This site on the arsenate reductase of Pedobacter miscanthi asks a binder to cover greasy side chains while satisfying the charges scattered among them. Leucine, phenylalanine and tryptophan lie beside acidic and basic residues, on a surface built from helix, strand and loop.

The target sequence: MFQTLNSIIEIKKNMKVFGMTTCVRTQKALEWFRHHEVAFVFHDIRKWGLSEHQIRDWDCKVGYRQFLNTHIQTWKNLYPKERAMTEHKEFALSLMHQKLALIKRPVIESNEVLMFGFDEQRYTAQFLKEESHNLNPSI

The starting binder, a nanobody: QVQLQESGGGLVQPGGSLRLSCAASGSVSSIINTGWYRQPPGKQREWVATINWKGETIYADSVKGRFAISRDNAKNTVYLQMNDLKPEDTAVYYCNAEGIYSDSWGQGTQVTVSS

This is the structural model for those sequences.
């Protein structure tokens, strides 16, 4: 138990990728980071879980609507009343803790970055800016 | 798919040392993290140390300064050097490989620290 807390502290000093190895977008992000040699620590949320505190921390930083995924079958399978209740923050946060699939994946977190989902253009702008400038010397 | 084989466990006195090995085979190029975990008698499995694909290392506080994880890429083998062993280090030690597409575990190797 005490080892898990200290591991979380150590992981937060580096860029973390939260996701699932069965998630295609997580796979694409991990492939992209490896190909471009961007350092990361992977947190498999099925293996290690995800605390309510972590989800609330993300909500405090960007607002839960930024990472609630309403385009997947898990959300579409909710009863209409449940979907309507996700307009209430506490219900939405609790629901995402119970059903981790409702969180947009992967989550990319570091001291300066918090992004949700795979977006190659955003990754290039965020992680490879200096390399992009070097690719157009002839213009 | 990745297969893992641990070795190097055994019986050692307090203050002693052991080196564990985890040899990987199969689709080893997909591995992003290799780690050591341990399960003490009657307790839940706990994380010990990780080495990532770039060679960066991270340790649980309880083993920091005593244990060192390393990798030999030519042999596809990850090592755990365990120094200054204590009775509370007694556990089954498991190797784990987290890949882009799957997660693999070895069968475990017993480490017993006893006077």
């Amino acid at each position: 138990m005490f080892q898990t807390l200290n591991s979380i502290i150590e992981i937060k000093k580096n860029m973390k990728v939260f996701g699932m190895t069965t998630c295609v977008r997580t796979q694409k992000a991990l492939e992209w980071f490896r190909h471009h040699e961007v350092a990361f620590v992977f947190h498999d949320i099925r293996k290690w879980g995800l605390s309510e505190h972590q989800i609330r921390d993300w909500d405090c930083k960007v607002g839960y609507r930024q990472f609630l995924n309403t385009h997947i079958q898990t959300w579409k399978n909710l009863y209409p009343k449940e979907r309507a209740m996700t307009e209430h923050k506490e219900f939405a946060l609790s629901l995402m803790h119970q059903k981790l699939a409702l969180i947009k994946r992967p989550v990319i977190e570091s001291n300066e970055v918090l992004m949700f989902g795979f977006d190659e253009q955003r990754y290039t702008a965020q992680f490879l800016k200096e390399e992009s400038h070097n690719l157009n010397p002839s213009i | 798919q990745v297969q893992l084989q641990e070795s190097g466990g055994g019986l050692v006195q307090p203050g002693g040392s052991l080196r564990l090995s985890c040899a990987a085979s199969g689709s080893v190029s997909s591995i992003i993290n290799t780690g050591w975990y341990r399960q003490p008698p009657g307790k839940q499995r706990e994380w010990v140390a990780t080495i990532n694909w770039k060679g960066e290392t991270i340790y649980a506080d309880s083993v920091k300064g005593r244990f060192a994880i390393s990798r030999d890429n030519a042999k596809n083998t990850v090592y755990l050097q365990m120094n200054d062993l204590k009775p509370e280090d007694t556990a089954v030690y498991y190797c784990n490989a987290e890949g882009i597409y799957s997660d693999s575990w070895g069968q475990g190797t017993q480490v017993t620290v006893s006077s």

Residues are numbered sequentially along each chain, not by an antibody scheme. All structures and outcomes here are computed, and none has been checked by experiment.

At the outset, the binder's CDR1 backbone hydrogen bonds to the target's Arg34, while its Ile32 and Trp53 flank the target's Phe40. Ile100 and Tyr101 of CDR3 lie against the target helix bearing Gln27 and Glu31. The binder's Tyr37, Asn96, Glu98 and Asp103 converge on the target's Lys47. Each mutant is made from, and compared with, the best design so far, the incumbent.

## Mutant 1: CDR1 and CDR2

Together, Ser30 to Pro, Asn52 to Gln and Glu56 to Lys seem to diminish predicted affinity. Ser30 and Asn52 only graze the target's Arg34 and Phe40, respectively, and Glu56 has no steady partner. The mutant cannot be placed reliably, so it offers no new contacts to read. Proline may distort the neighboring backbone that binds Arg34.

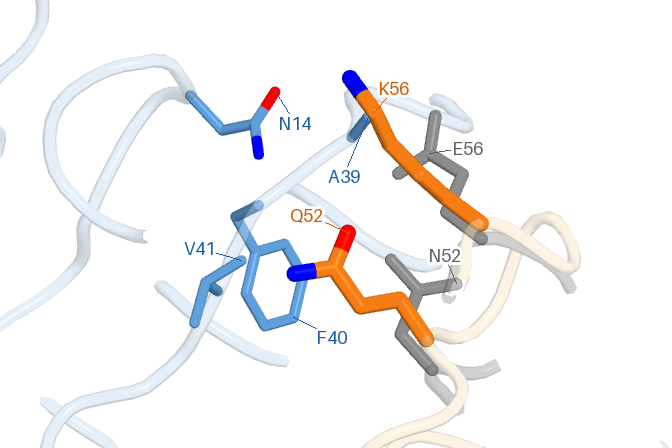
Glu56 to Lys and Asn52 to Gln, overlaid on the incumbent's pose near target Asn14, Phe40 and Val41, with old side chains gray, new ones orange and target residues blue. Only one of the repeated predictions is pictured each time, with dashes for its possible hydrogen bonds; the text follows the consensus of the predictions, so the two can differ.

## Mutant 2: positions 96 and 100

The binder is altered by Asn96 to Tyr and Ile100 to Leu. Its predicted grip loosens, and its placement becomes uncertain. Asn96 hydrogen bonds to the target's Lys47, where a ring may be too large. Ile100 rests against the target's Gln27, Leu30 and Glu31, a fit that leucine's different branching could upset. The starting design stays.

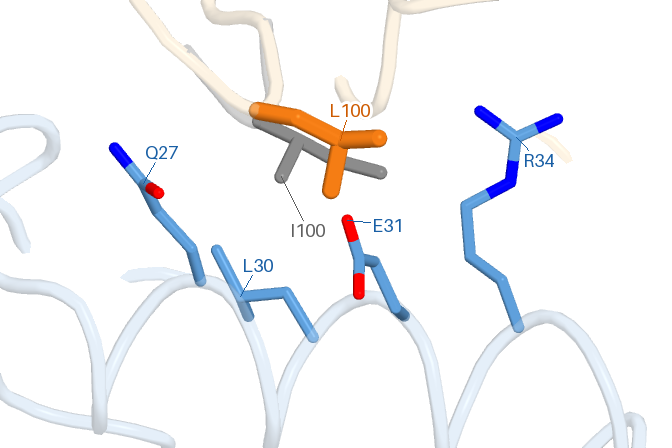
Ile100 to Leu, overlaid on the incumbent's pose beside target Gln27, Leu30 and Glu31.

## Mutant 3: the CDR3 acids

Given Glu98 to Asp, Ser102 to Gly and Asp103 to Glu, the model expects improved binding. Both acids keep their salt bridges to the target's Lys47 and now also nestle against it. Gly102, like the serine, just brushes the target's Thr21.

Exchanging the acids' lengths may seat the lysine better, although glycine could also help the loop turn. The gain comes despite Asp98 lying near the target's like-charged Asp44, and despite Trp53 losing contact with the target's Glu37. This mutant becomes the incumbent.

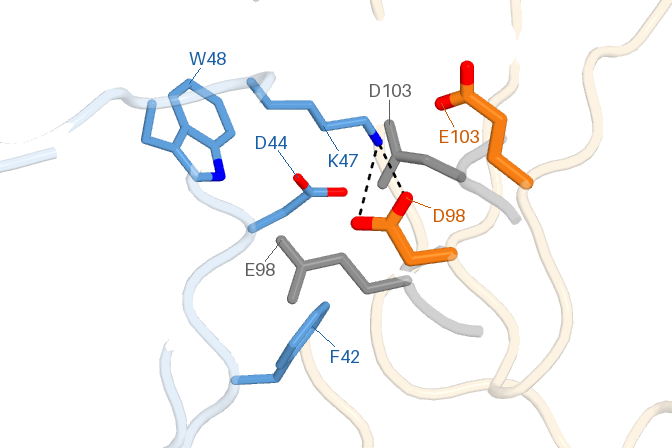
Glu98 to Asp and Asp103 to Glu, with target Asp44, Lys47 and Trp48.

## Mutant 4: positions 30 and 100

When Ser30 to Tyr and Ile100 to Tyr are introduced, the modelled complex is much weaker, with no dependable arrangement. Ser30 is marginal to the interface, but Ile100 sits directly against the target helix around Leu30. A long ring with a polar tip may be unable to occupy that aliphatic seat.

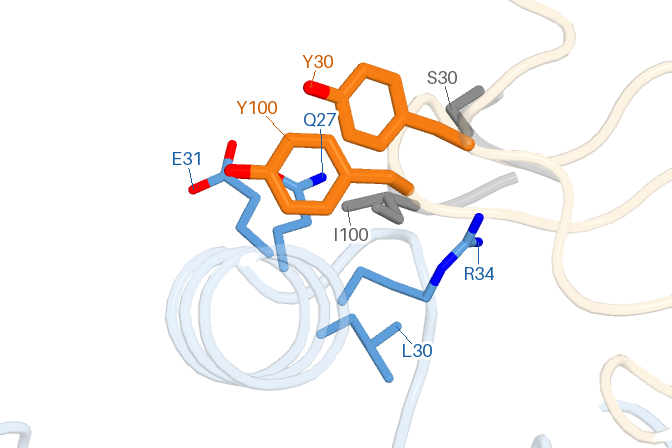
Ile100 to Tyr and Ser30 to Tyr, overlaid on the incumbent's pose near target Leu30, Glu31 and Arg34.

## Mutant 5: positions 100 and 103

The variant with Ile100 to Trp and Glu103 to Trp shows far poorer predicted binding and no settled orientation. One indole replaces the compact contact with the target helix, and the other removes a salt bridge to the target's Lys47. Crowding, lost charge pairing or both could be responsible.

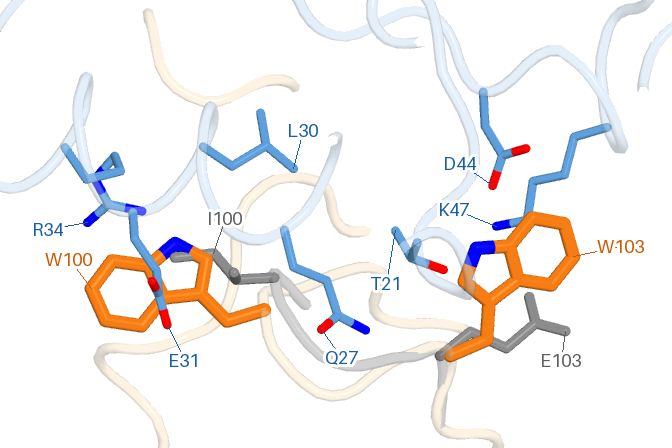
Ile100 to Trp and Glu103 to Trp, overlaid on the incumbent's pose near target Leu30, Glu31 and Lys47.

## Mutant 6: positions 98, 100 and 101

Asp98 to Asn, Ile100 to Leu and Tyr101 to Arg seem to cut predicted affinity sharply. Asparagine would relieve repulsion from the target's Asp44, but it forfeits the salt bridge to Lys47. Arginine might pair with the target's Glu31, yet it gives up a ring that already lies against that residue and hydrogen bonds to it. No credible pose supports either trade.

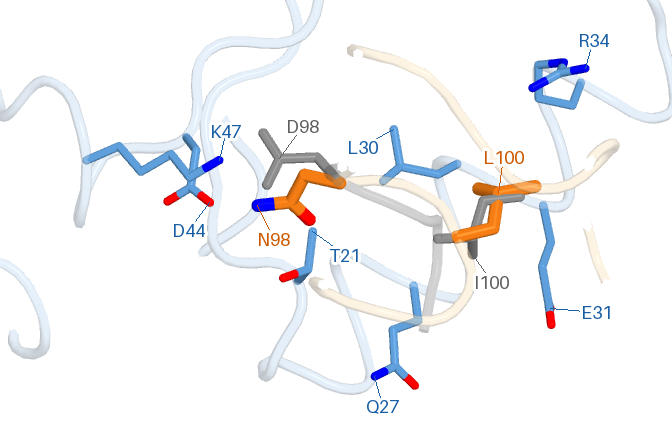
Ile100 to Leu and Asp98 to Asn, overlaid on the incumbent's pose near target Leu30, Asp44 and Lys47.

## Mutant 7: positions 100 and 101

The binder receives Ile100 to Leu and Tyr101 to Phe. Its computed hold on the target slackens greatly, and the docking is unreliable. These mutations are conservative, but leucine moves a branch and phenylalanine lacks the hydroxyl that probably bonds to the target's Glu31. I infer that this helix needs more than generic hydrophobicity.

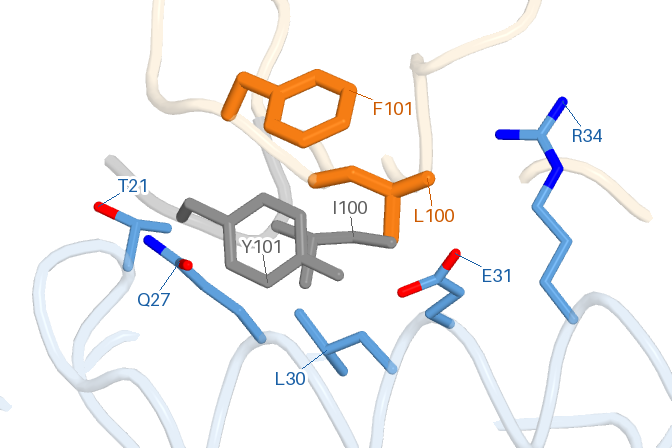
Ile100 to Leu and Tyr101 to Phe, with target Gln27, Leu30 and Glu31.

## Mutant 8: positions 98 and 99

Given Asp98 to Lys and Gly99 to Phe, the model expects greatly diminished binding. A positive charge might suit the target's Asp44, but it would face Lys47 in place of a salt bridge. Gly99 only skims the target's Thr21 and may offer no room for a ring. With the binder's position unresolved, both explanations are conjecture.

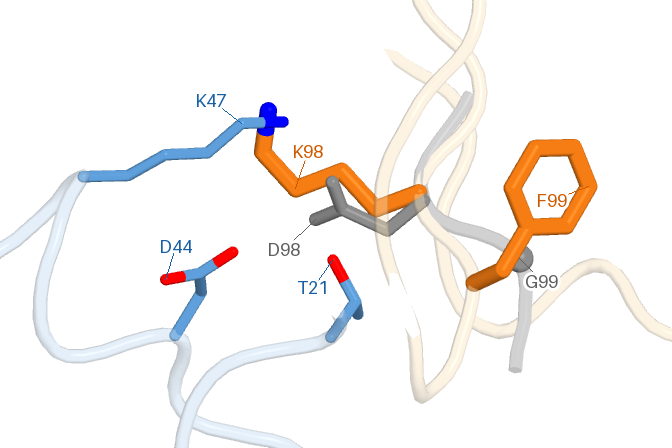
Asp98 to Lys and Gly99 to Phe, overlaid on the incumbent's pose near target Thr21, Asp44 and Lys47.

## Mutant 9: positions 58 and 103

When Ile58 to Phe and Glu103 to Leu are introduced, the predicted complex is far weaker and poorly defined. Ile58 has no consistent contact to lose, whereas Glu103 pairs with the target's Lys47. The missing carboxylate is the likelier cause, since leucine could touch the lysine's carbon chain but cannot balance its charge.

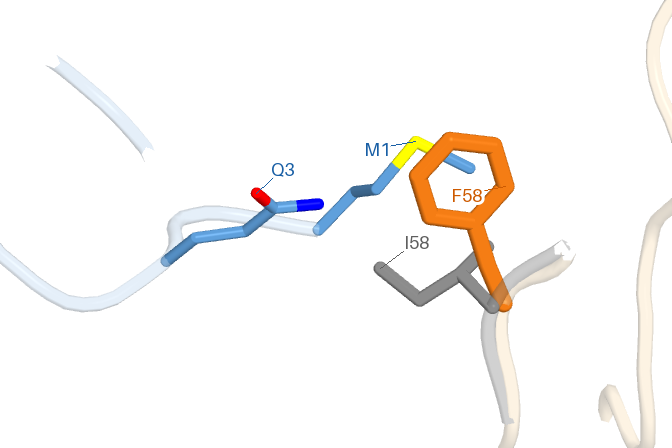
Ile58 to Phe, overlaid on the incumbent's pose with target Met1 and Gln3.

## Mutant 10: positions 98 and 101

The Asp98 to Thr, Tyr101 to Trp variant shows much poorer computed binding, without a trustworthy pose. Threonine cannot form a salt bridge with the target's Lys47. Tryptophan stays aromatic, but its hydrogen bond donor sits elsewhere and may miss the target's Glu31.

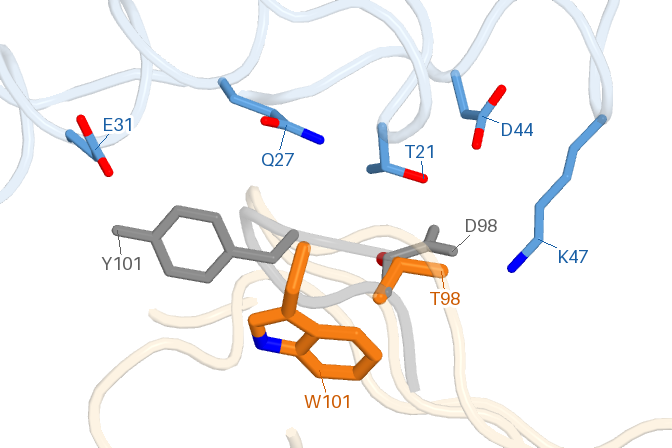
Tyr101 to Trp and Asp98 to Thr, overlaid on the incumbent's pose near target Gln27, Glu31 and Lys47.

## Mutant 11: positions 31 and 56

Ile31 to Asp and Glu56 to Ile appear to lower predicted affinity steeply, leaving the binder without a clear seat. Ile31 bonds to the target's Arg34 through its backbone, which aspartate could also do, and Glu56 is at the fringe of the target's Asn14 and Val41. These contacts do not explain the loss, though isoleucine may help shape CDR1.

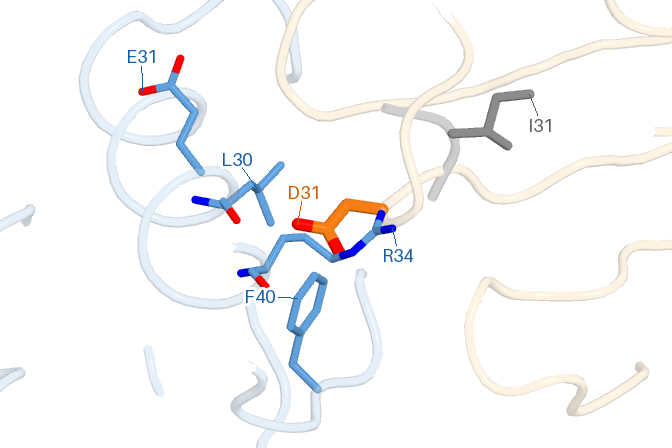
Ile31 to Asp, overlaid on the incumbent's pose near target Glu31, Arg34 and Phe40.

## Mutant 12: positions 30 and 56

The binder is altered by Ser30 to Thr and Glu56 to Thr. Its predicted grip tightens. Thr30 still only grazes the target's Arg34, and Thr56 has no steady partner. Elsewhere, the binder's Tyr37 regains its hydrogen bond to the target's Lys47, which had lapsed, while Trp53 loses touch with the target's Ala39. Local contacts do not account for the gain, so the effect may be indirect. Both threonines pass into the new incumbent.

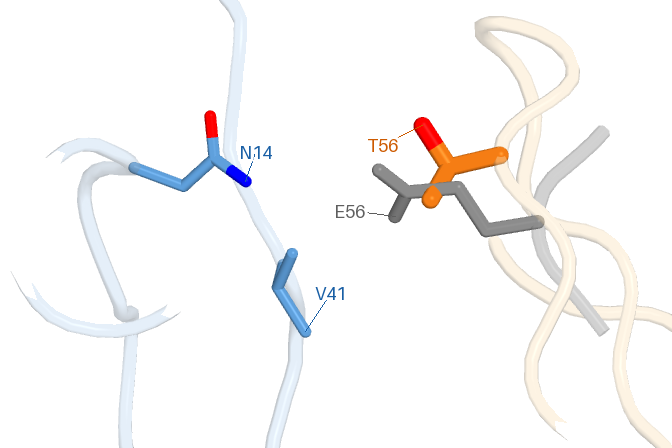
Glu56 to Thr, with target Asn14 and Val41.

## Mutant 13: positions 100 to 102

Given Ile100 to Leu, Tyr101 to Asn and Gly102 to Lys, the model expects far weaker binding and finds no convincing placement. Asparagine is probably too short to replace the ring against the target's Gln27 and Glu31. Leucine reshapes the adjacent contact, and lysine adds bulk and charge near the target's Thr21.

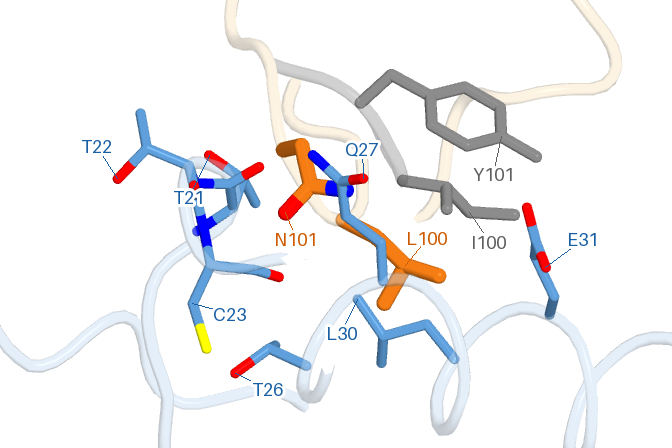
Ile100 to Leu and Tyr101 to Asn, overlaid on the incumbent's pose near target Gln27, Leu30 and Glu31.

## Mutant 14: positions 99 and 100

When Gly99 to Asp and Ile100 to Glu are introduced, the modelled complex is much weaker and its geometry doubtful. Glutamate would put a charge against the target's Leu30 and beside its acidic Glu31. Aspartate adds further negative charge and may restrict the backbone where glycine left it free.

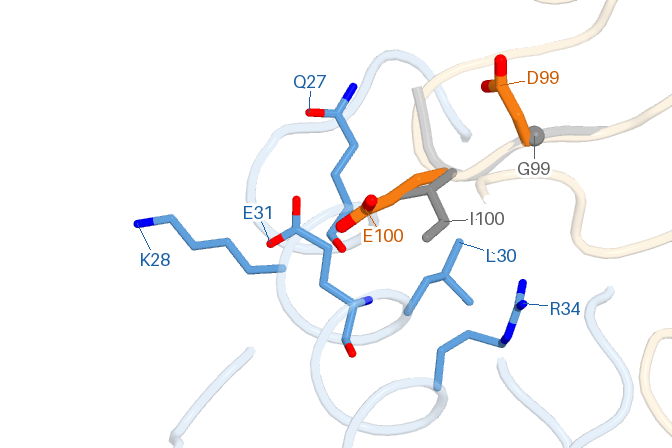
Ile100 to Glu and Gly99 to Asp, overlaid on the incumbent's pose near target Lys28, Leu30 and Glu31.

## Mutant 15: positions 32 and 98

The variant with Ile32 to Val and Asp98 to Glu shows far poorer predicted binding, with no secure pose. Valine trims a side chain lodged against the target's Arg34, Phe40 and Phe42. Glutamate keeps the charge and paired with the target's Lys47 in the starting design, but may be too long now that position 103 is also glutamate.

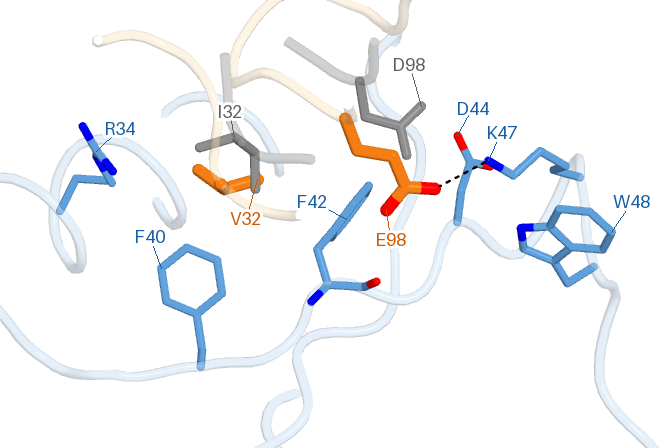
Ile32 to Val and Asp98 to Glu, with target Phe40, Phe42 and Lys47.

## Mutant 16: positions 32 and 52

Ile32 to Val and Asn52 to Ser seem to enhance predicted affinity. Val32 keeps isoleucine's partners on the target, and Ser52 settles against the target's Val41, which asparagine hardly reached. The binder's Trp53, Thr56 and Asp98 also pick up contacts with the target's Glu37, Val41 and Phe42, respectively.

Smaller side chains may let the binder approach the strand more closely. Valine is evidently tolerated here, which casts suspicion on Glu98 in the previous mutant, although Ser52 could be compensating. This mutant becomes the incumbent.

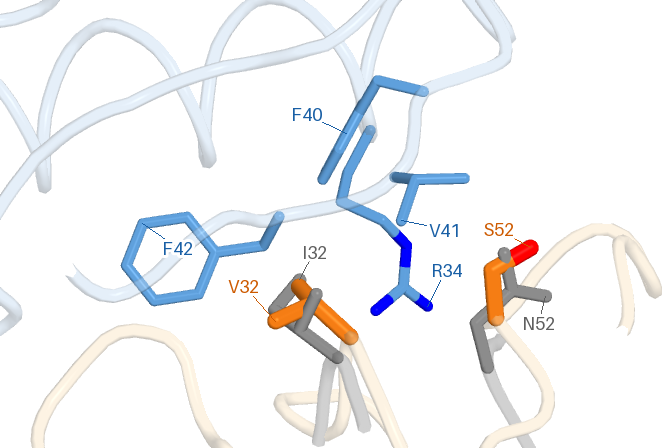
Ile32 to Val and Asn52 to Ser, with target Phe40, Val41 and Phe42.

## Mutant 17: positions 32, 33 and 96

The binder receives Val32 to Phe, Asn33 to Tyr and Asn96 to Glu. Its predicted grip loosens greatly, and no definite pose emerges. The new rings may crowd the target's Phe40 and Phe42, and tyrosine may break Asn33's hydrogen bond to the Phe42 backbone. Glu96 could pair with the target's Lys47, but would join an already acidic cluster.

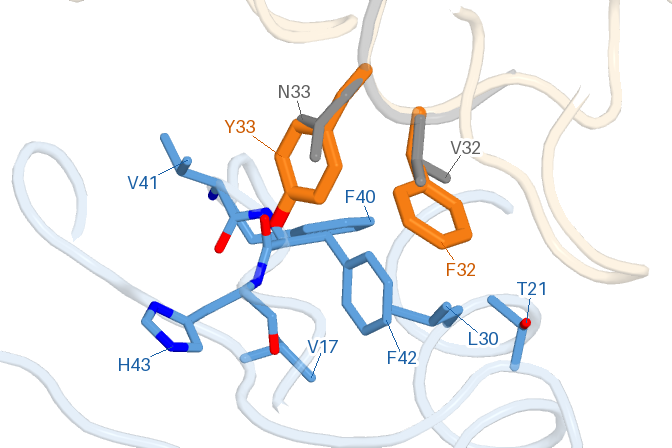
Val32 to Phe and Asn33 to Tyr, overlaid on the incumbent's pose near target Leu30, Phe40 and Phe42.

## What the target asks for

The best design is mutant 16, with a confidently modelled interface and far better predicted binding than the start. It carries Ser30 to Thr, Ile32 to Val, Asn52 to Ser, Glu56 to Thr, Glu98 to Asp, Ser102 to Gly and Asp103 to Glu.

Its sequence: QVQLQESGGGLVQPGGSLRLSCAASGSVSTIVNTGWYRQPPGKQREWVATISWKGTTIYADSVKGRFAISRDNAKNTVYLQMNDLKPEDTAVYYCNADGIYGESWGQGTQVTVSS

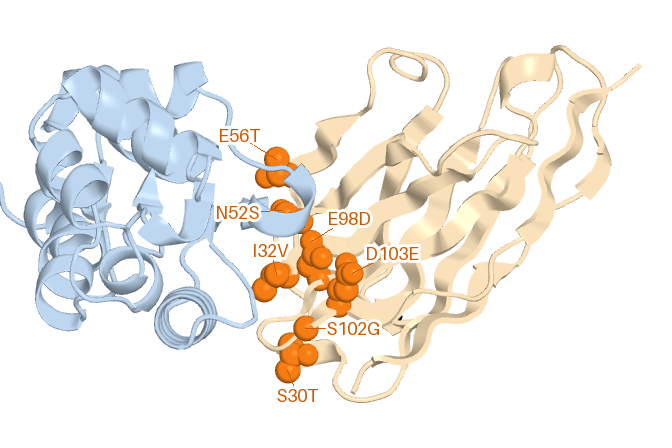
The final complex, with the target pale blue, the binder pale orange and side chains that differ from the start as orange spheres.

Since mutations always came in groups, preferences at individual positions are inferences. Around the target's Lys47, the predictions favor the binder's Asp98 and Glu103, supported by hydrogen bonds from Tyr37 and Asn96. Against the target helix they favor branched, aliphatic Ile100 and the ring and hydroxyl of Tyr101. Every mutant that changes either fares worse.

Along the target's Phe40 to Phe42, they favor compact residues: hydrophobic Val32, hydrogen-bonding Asn33, and small Ser52 and Thr56. Beside these, the binder's Trp53 covers the target's Arg34 and Phe40, its Lys54 pairs with the target's Glu37, and its CDR1 backbone holds Arg34.

The predictions argue against adding bulky rings at these close contacts, neutralizing or reversing the acids facing Lys47, putting charge at position 100, or assuming that leucine can stand in for isoleucine there.